Student: The target is an SRPBCC domain-containing protein from Aquimarina, possibly just one domain of it: MDHSLKSERILTLRIDAKDLWKVLTESTYTKQYMFNCAVTSNWEAGDTIVWEGTYEGYEAFQKGKVIEIIPYEKIKYSTFDPNFGLEDIPKNYIHVSYLISSENDKTILKIINETFDGNYDRLHHINQGWEMVSDKIKKVVETL

The starting design is an 83-residue minibinder: SKLETAEKILELAEEKYEEMENPKQKKRFEKSIKQLKELIEKLKESGDENDEEILRVIEAMLFFFNLPPEVFDLYKKFKEEIQ

Backbone model:
Amino acid sequence: MDHSLKSERILTLRIDAKDLWKVLTESTYTKQYMFNCAVTSNWEAGDTIVWEGTYEGYEAFQKGKVIEIIPYEKIKYSTFDPNFGLEDIPKNYIHVSYLISSENDKTILKIINETFDGNYDRLHHINQGWEMVSDKIKKVVETL
Amino acid sequence: SKLETAEKILELAEEKYEEMENPKQKKRFEKSIKQLKELIEKLKESGDENDEEILRVIEAMLFFFNLPPEVFDLYKKFKEEIQ
């Protein structure tokens, strides 16, 4: 039974999965595509994950937990922005999944965003943000 | 024109500002409106010097605030116009 709204993006990247993993998990790369946010986590299931930085004068902060991690294959984490104006309760968290697979000589990155509040406008806003993030991920990969 | 596109984005952003009820969010958003206004004035005077900074301010507005869908379309248009 699926209680969520989802949006999905698929990127085809000329990068191996090991280097893509670094792009997804290391702050030197996350700052380049996630609006100057560094990521802090031990990257184990159940551990906290925090995104924070300052972009164009805006202080960004999101917190959550690593839900599932399979090295070079999958990361799933929750995230919540306490400054967005929503209560800090489970249904207001976003789940983000990165799924990594191979296709010939390229790596496929599937990015899934899930929301649990039934709000289509909120998911649309999140999806627009991830369009910008995805374009920046492509640029980071192209410059490696 | 990139100037016309940026001016329309500012107009829509100002409309959103007037609708905002959360004082902290409203104060944060006012900062971006002020930045964009200043950059648009520079654009009128000097052309291309600030294109990337304008783009970054618009991206910040879209990422940190829930703007009308038309603003995202205008953002993509502006991005194309400055290339």

How does it sit on the target?

Tutor: None of these binders has been made or tested, so structures and outcomes alike are computed. The binder's helix 3 lies across the site, with F63 against target F35, G129 and M132, and A60 and F64 against target Y55 and Y58. Along the same helix, R56 forms a salt bridge with target E56, and E59 with target K136. Helix 2 reaches target Y58 and N83. Helix 4 follows a target helix, where binder F72 and Y75 touch M132, while K76 and K79 pair with target E131 and D135.

Student: With that as the reference, how does Y75→R affect binding?

Tutor: It probably underperforms the reference. The arginine still touches target M132, but it puts a positive charge near target K136, and binder F63 loses contact with G129 and M132. Repulsion and looser packing are plausible causes, so Y75 stays.

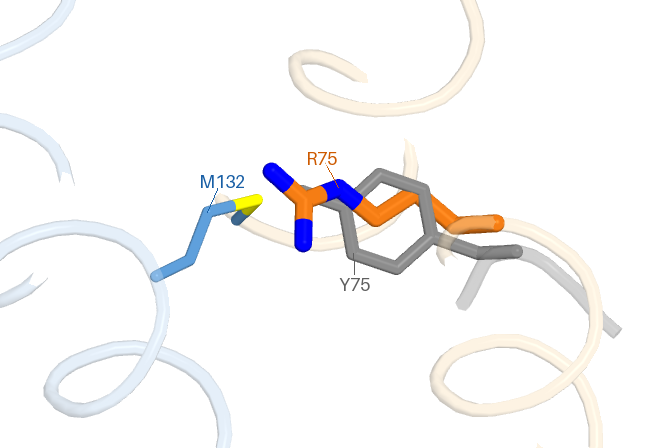
Binder Y75→R beside target M132, with the old side chain gray, the new one orange and target residues blue. Throughout, dashed lines are the polar contacts of just the one model drawn; a bond that most other predictions lack is treated as absent in the text.

Student: Will E59→Y let the binder engage the target more strongly?

Tutor: No, far less strongly, by prediction. The binder's glutamate lies against target F35 and M132 while pairing with K136. Tyrosine touches all of these and Y55 too, but cannot form the salt bridge. Binder F63 also loses some packing, and K79 its bridge to D135. Extra aromatic surface seems a poor trade for that charge.

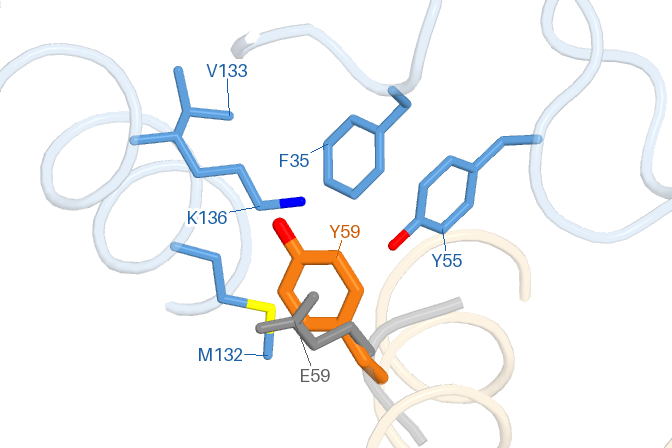
Binder E59→Y among target F35, Y55, M132 and K136.

Student: Does Q35→I hurt or help?

Tutor: Neither, in the model. This helix 2 glutamine only grazes target E56, and isoleucine finds no lasting contact. There seems little to lose or gain, and the reference keeps Q35.

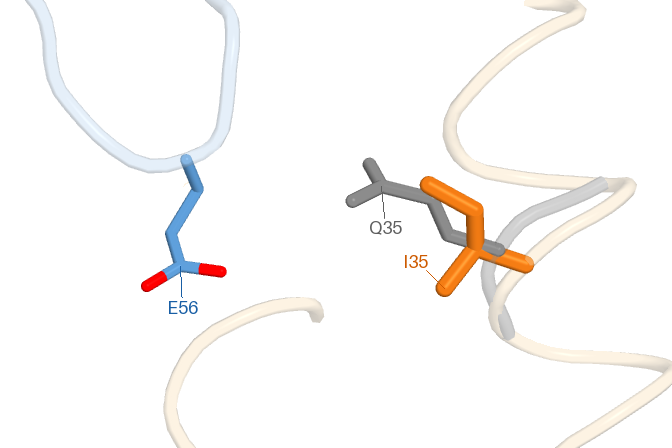
Binder Q35→I near target E56.

Student: How does L62→M stack up against the reference?

Tutor: It is predicted to fall behind. Either side chain rests on target M132 from helix 3, but the surroundings shift. Binder F63 and F64 gain contacts, while F72 leaves M132, K76 loses its bridge to E131, and binder E53 approaches the like-charged target E56. The shorter, branched leucine may seat the helices better.

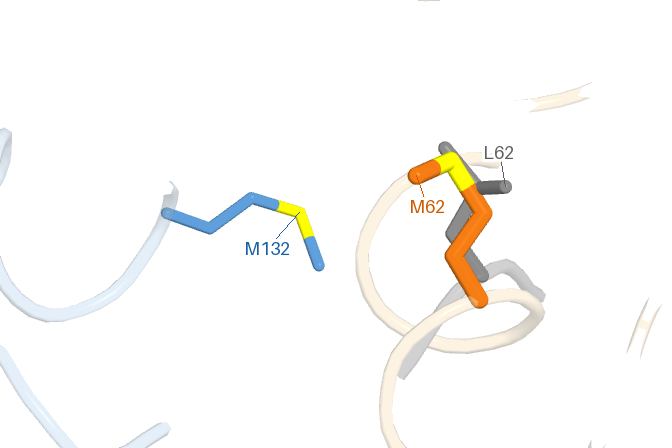
Binder L62→M against target M132.

Student: What does R56→Y do to binding?

Tutor: It probably does worse than the reference. Arginine lays its long side chain along target Y55 and E56 and neutralizes the latter's charge. Tyrosine merely brushes Y55 and K136, and binder R28 and S32 lose hydrogen bonds to target Y58. The salt bridge may help hold this whole edge in place.

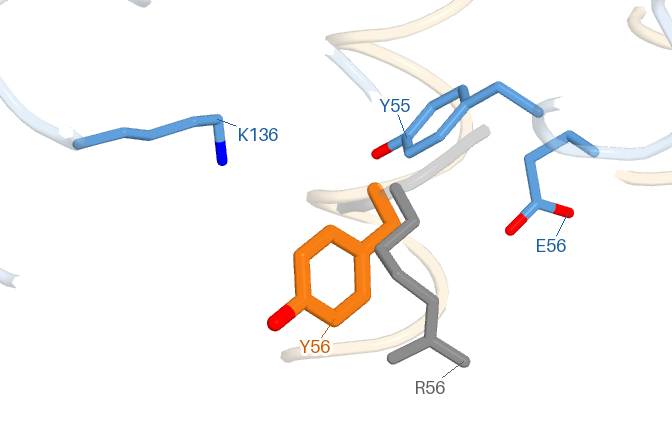
Binder R56→Y with target Y55, E56 and K136.

Student: Will F65→M, F72→H and Y75→W together strengthen binding?

Tutor: No, it is expected to stay about the same. In the loop after helix 3, M65 keeps the contact with target Y58. On helix 4, H72 keeps the phenylalanine's partners and adds a hydrogen bond to target E131, while W75 still covers M132. The old roles appear to be filled, though gains and losses could cancel. None of these mutations is kept.

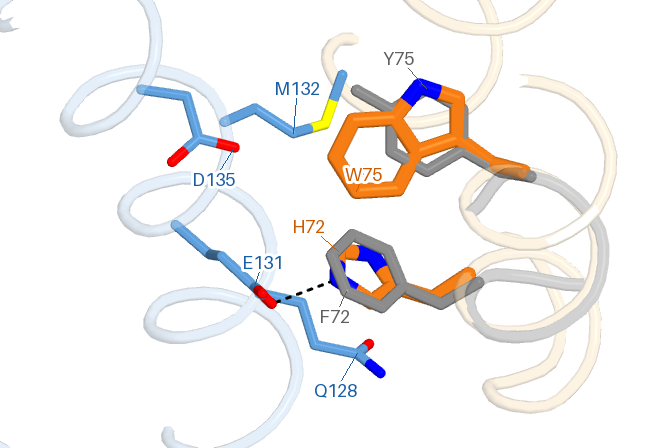
Binder F72→H and Y75→W with target Q128, E131, M132 and D135.

Student: Does P69→D help or hurt?

Tutor: It is predicted to help. The proline in helix 4 hardly reaches target Q128. Aspartate hydrogen-bonds to both Q128 and H124 and sits against H124, while binder N66 gains a hydrogen bond to H125. A short carboxylate can accept hydrogen bonds where proline's ring cannot, which likely explains the gain. This design becomes the reference.

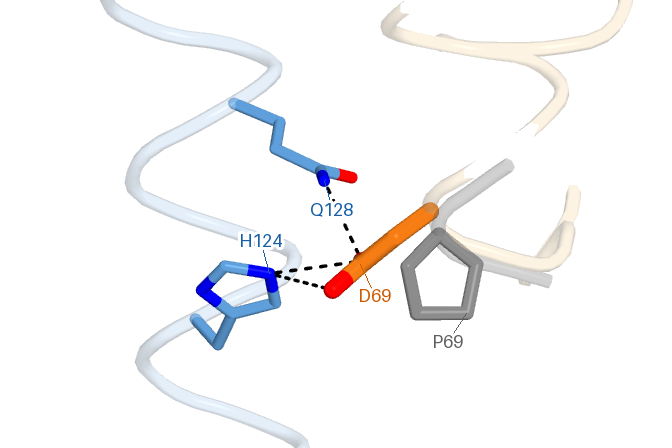
Binder P69→D beside target H124 and Q128.

Student: With D69 in place, how do R28→E, R56→E and K76→M together compare?

Tutor: They come out behind in the prediction. Binder position 28 keeps its contacts with target Y58. Position 56, however, now faces target E56 with a like charge, and M76 gives up the bridge to target E131 without finding another partner. The lost charge pairs are the likely cost, but this design cannot apportion it.

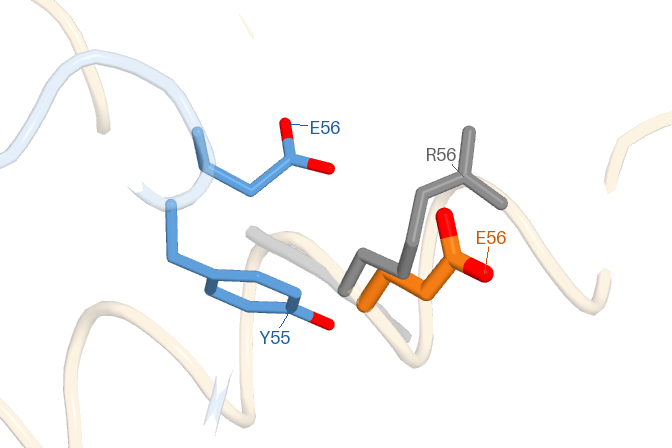
Binder R56→E facing target Y55 and E56.

Student: How does F64→Y affect the binder?

Tutor: It probably matches the reference. Both rings lie against target Y58 and A60, and the added hydroxyl finds no steady partner. Binder N66 loses its hydrogen bond to H125 at no evident cost. The reference is unchanged.

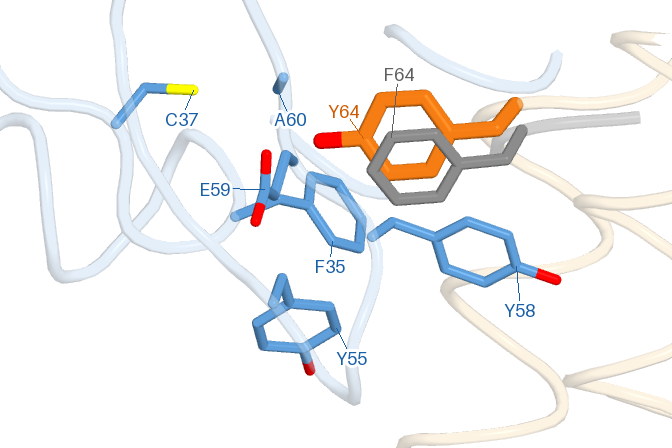
Binder F64→Y with target F35, Y55, Y58 and A60.

Student: Will L67→M give a tighter hold?

Tutor: No, the modelled hold is about the same. This loop leucine has no consistent target contact, and methionine only skims target H125. Hydrogen bonds shift elsewhere, but the side chain seems too peripheral to matter, and L67 stays.

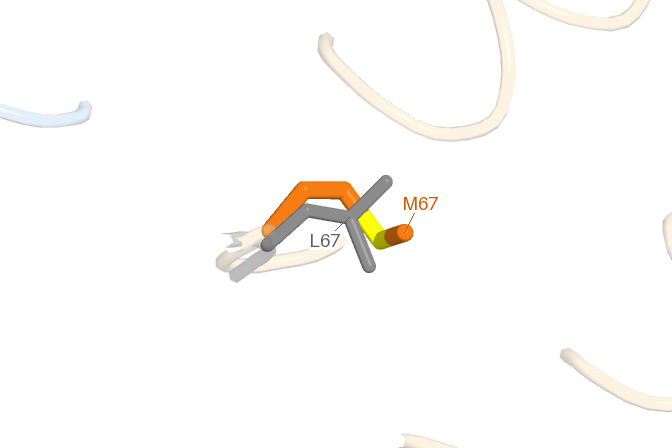
Binder L67→M, with no target residue near enough to be drawn.

Student: Do K31→N, E59→K and F64→W together hurt or help?

Tutor: They are predicted to hurt badly. Binder N31 loses a faint contact with target G57, and W64 keeps the contacts with target Y58 and A60. K59 retains M132 but loses F35 and the bridge to K136. I suspect the charge reversal most, given the tyrosine result at that position, though the bulkier tryptophan could contribute.

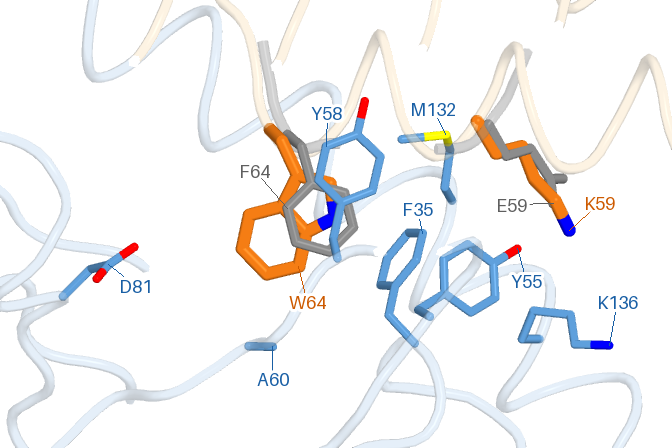
Binder F64→W and E59→K with target F35, Y55, Y58, A60, M132 and K136.

Student: Where does R28→K stand against the reference?

Tutor: Roughly level, as computed. Lysine gives up the arginine's packing against target Y58 but keeps the hydrogen bond to it. That bond uses the binder's backbone, which may be why the side chain matters little. R28 remains.

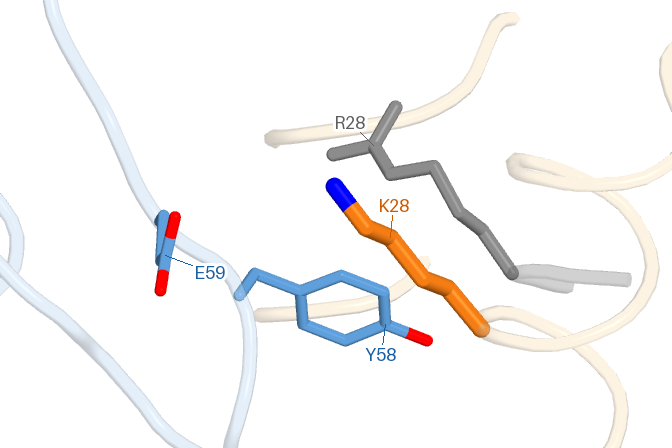
Binder R28→K near target Y58 and E59.

Student: What is the effect of K31→R, V57→S and Y75→K together?

Tutor: That design probably falls far short of the reference, and the model cannot place it reliably on the target. Beforehand, binder K31 and V57 only graze target G57 and E56, while Y75 rests on M132. A positive charge at 75 was unfavorable earlier, and serine might weaken helix 3, but there are no dependable new contacts to settle the cause.

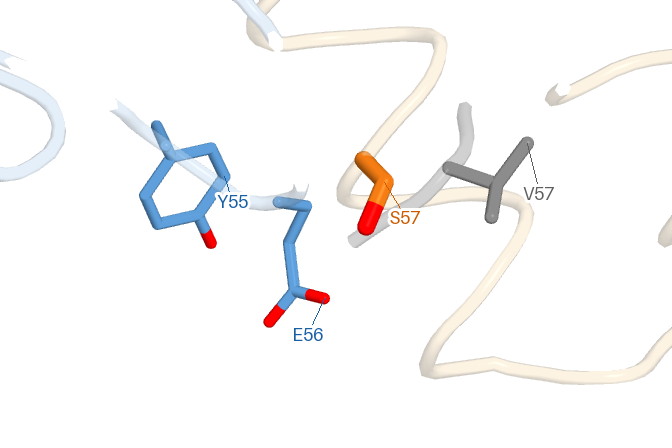
Binder V57→S near target Y55 and E56.

Student: Will F65→Q make the binder engage more strongly?

Tutor: No, about as strongly, the prediction says. Glutamine still lies against target Y58 and adds a hydrogen bond to it, while other hydrogen bonds come and go. This loop position apparently does not need a ring, though the reference keeps F65.

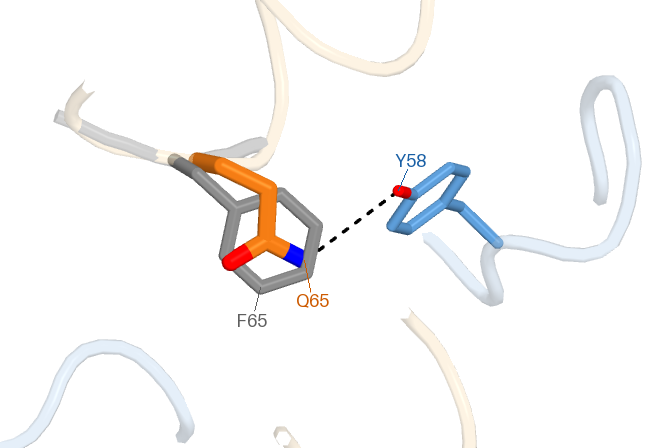
Binder F65→Q against target Y58.

Student: Does R28→E alone help or hurt?

Tutor: Neither, by prediction, so it is not kept. As with lysine, the packing on target Y58 goes and the backbone hydrogen bond survives. Since even reversing the charge is tolerated, the earlier loss with R28→E, R56→E and K76→M more likely arose at 56, 76 or both.

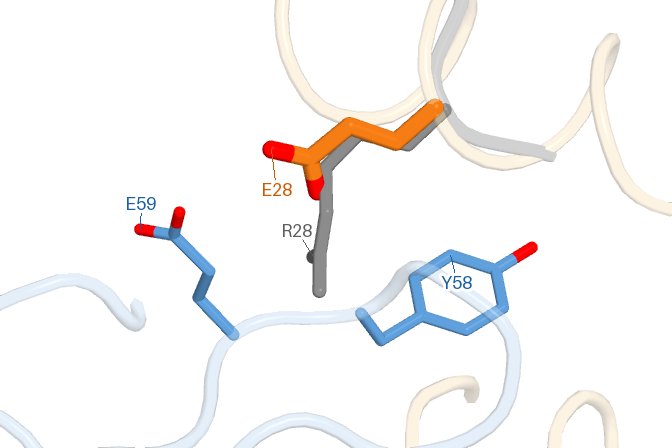
Binder R28→E near target Y58 and E59.

Student: How do A60→V, F64→Y and N66→E together stack up?

Tutor: They are predicted to come out ahead, and this design becomes the reference. Binder V60 sets a larger nonpolar group against target Y55 and Y58, no longer touching E56. Y64 keeps the contacts with target Y58 and A60. E66 loses the hydrogen bond to H125 but lies against both H125 and F84, and binder Q25 now engages F84 too. Because F64→Y alone changed little, the gain probably involves V60, E66 or the combination.

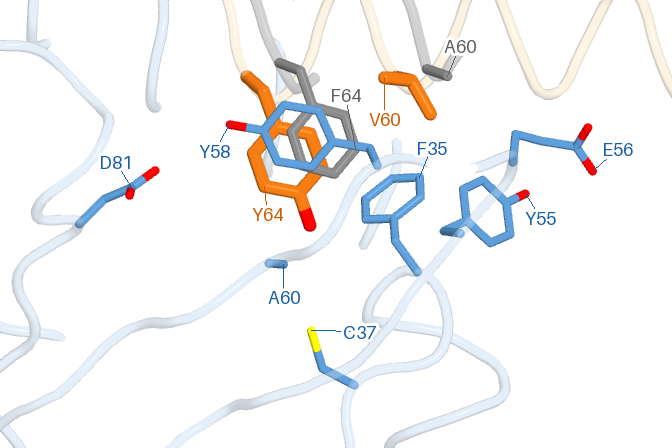
Binder F64→Y and A60→V with target F35, Y55, E56, Y58 and A60.

Student: On that reference, how do Q25→L, E59→K and F72→I affect binding?

Tutor: The design probably does far worse, with no trustworthy bound arrangement. In the reference, binder Q25 hydrogen-bonds to the backbone of target F84, E59 bonds to Y55 and pairs with K136, and F72 lies against Q128 and E131. Leucine's side chain cannot hydrogen-bond, lysine would be expected to repel K136, and isoleucine has less reach than phenylalanine. E59→K again accompanies a large loss, but it is not isolated.

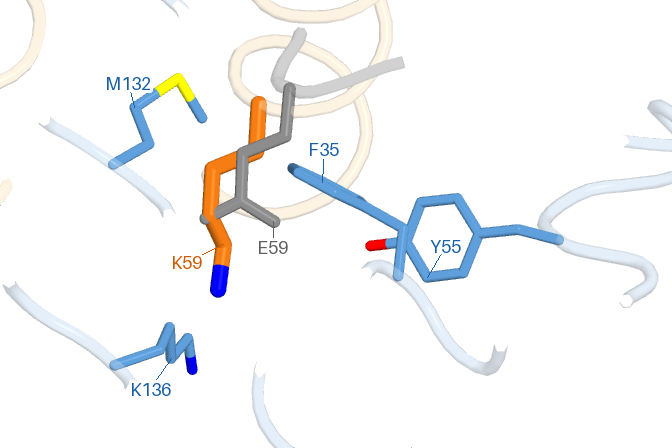
Binder E59→K with target F35, Y55, M132 and K136.

Student: Will E59→L let the binder engage the target more strongly?

Tutor: No, it is expected to bind less strongly. Leucine preserves the packing on target F35 and M132 but loses the hydrogen bond to Y55 and the bridge to K136. Binder K79 also parts from D135. With the nonpolar contacts retained, this suggests the carboxylate itself matters, so E59 stays.

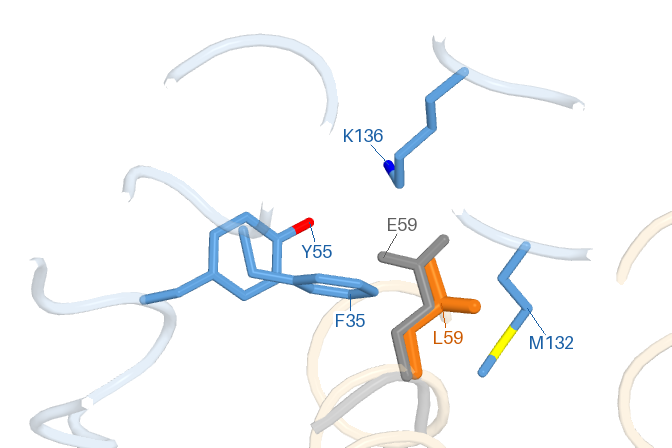
Binder E59→L with target F35, Y55, M132 and K136.

Student: Which design is best overall?

Tutor: The one carrying P69→D, A60→V, F64→Y and N66→E. It is predicted to bind far better than the start, and its interface is modelled with confidence. Its sequence is: SKLETAEKILELAEEKYEEMENPKQKKRFEKSIKQLKELIEKLKESGDENDEEILRVIEVMLFYFELPDEVFDLYKKFKEEIQ

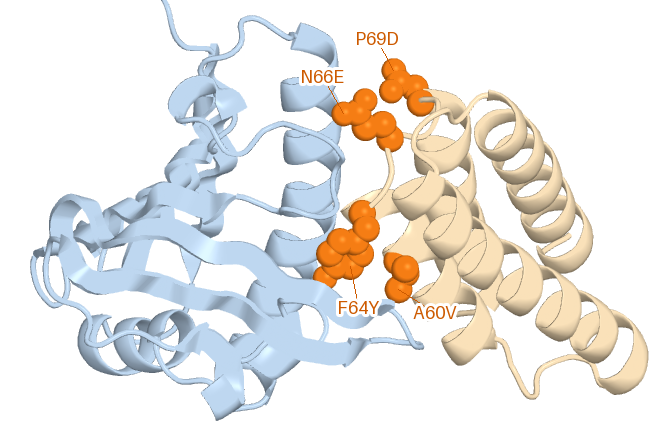
The final complex, with the target pale blue, the binder pale orange and side chains that differ from the start as orange spheres.

Student: So what does this target want from a binder?

Tutor: The predictions favor a nonpolar center on helix 3. Binder L62 and F63 cover target M132, with F63 also reaching F35, while V60 and an aromatic residue at 64 meet target Y58 and its neighbors. F63 was never varied, so its importance is inferred from contacts.

Around that center they favor matched charges, above all glutamate at binder 59 for target K136, and arginine at 56 for target E56. K76 and K79 pair with target E131 and D135, though neither was changed alone. Aspartate at 69 suits target H124 and Q128, and E66, beside target F84 and H125, belongs to a favorable combination. Binder positions 28, 35, 65 and 67 appear tolerant of the substitutions tried.

The predictions argue against methionine at 62, against replacing the aromatic residue at 75 with a positive one near target K136, and against giving up the salt bridges at 56 or 59, even for side chains that offer more nonpolar surface.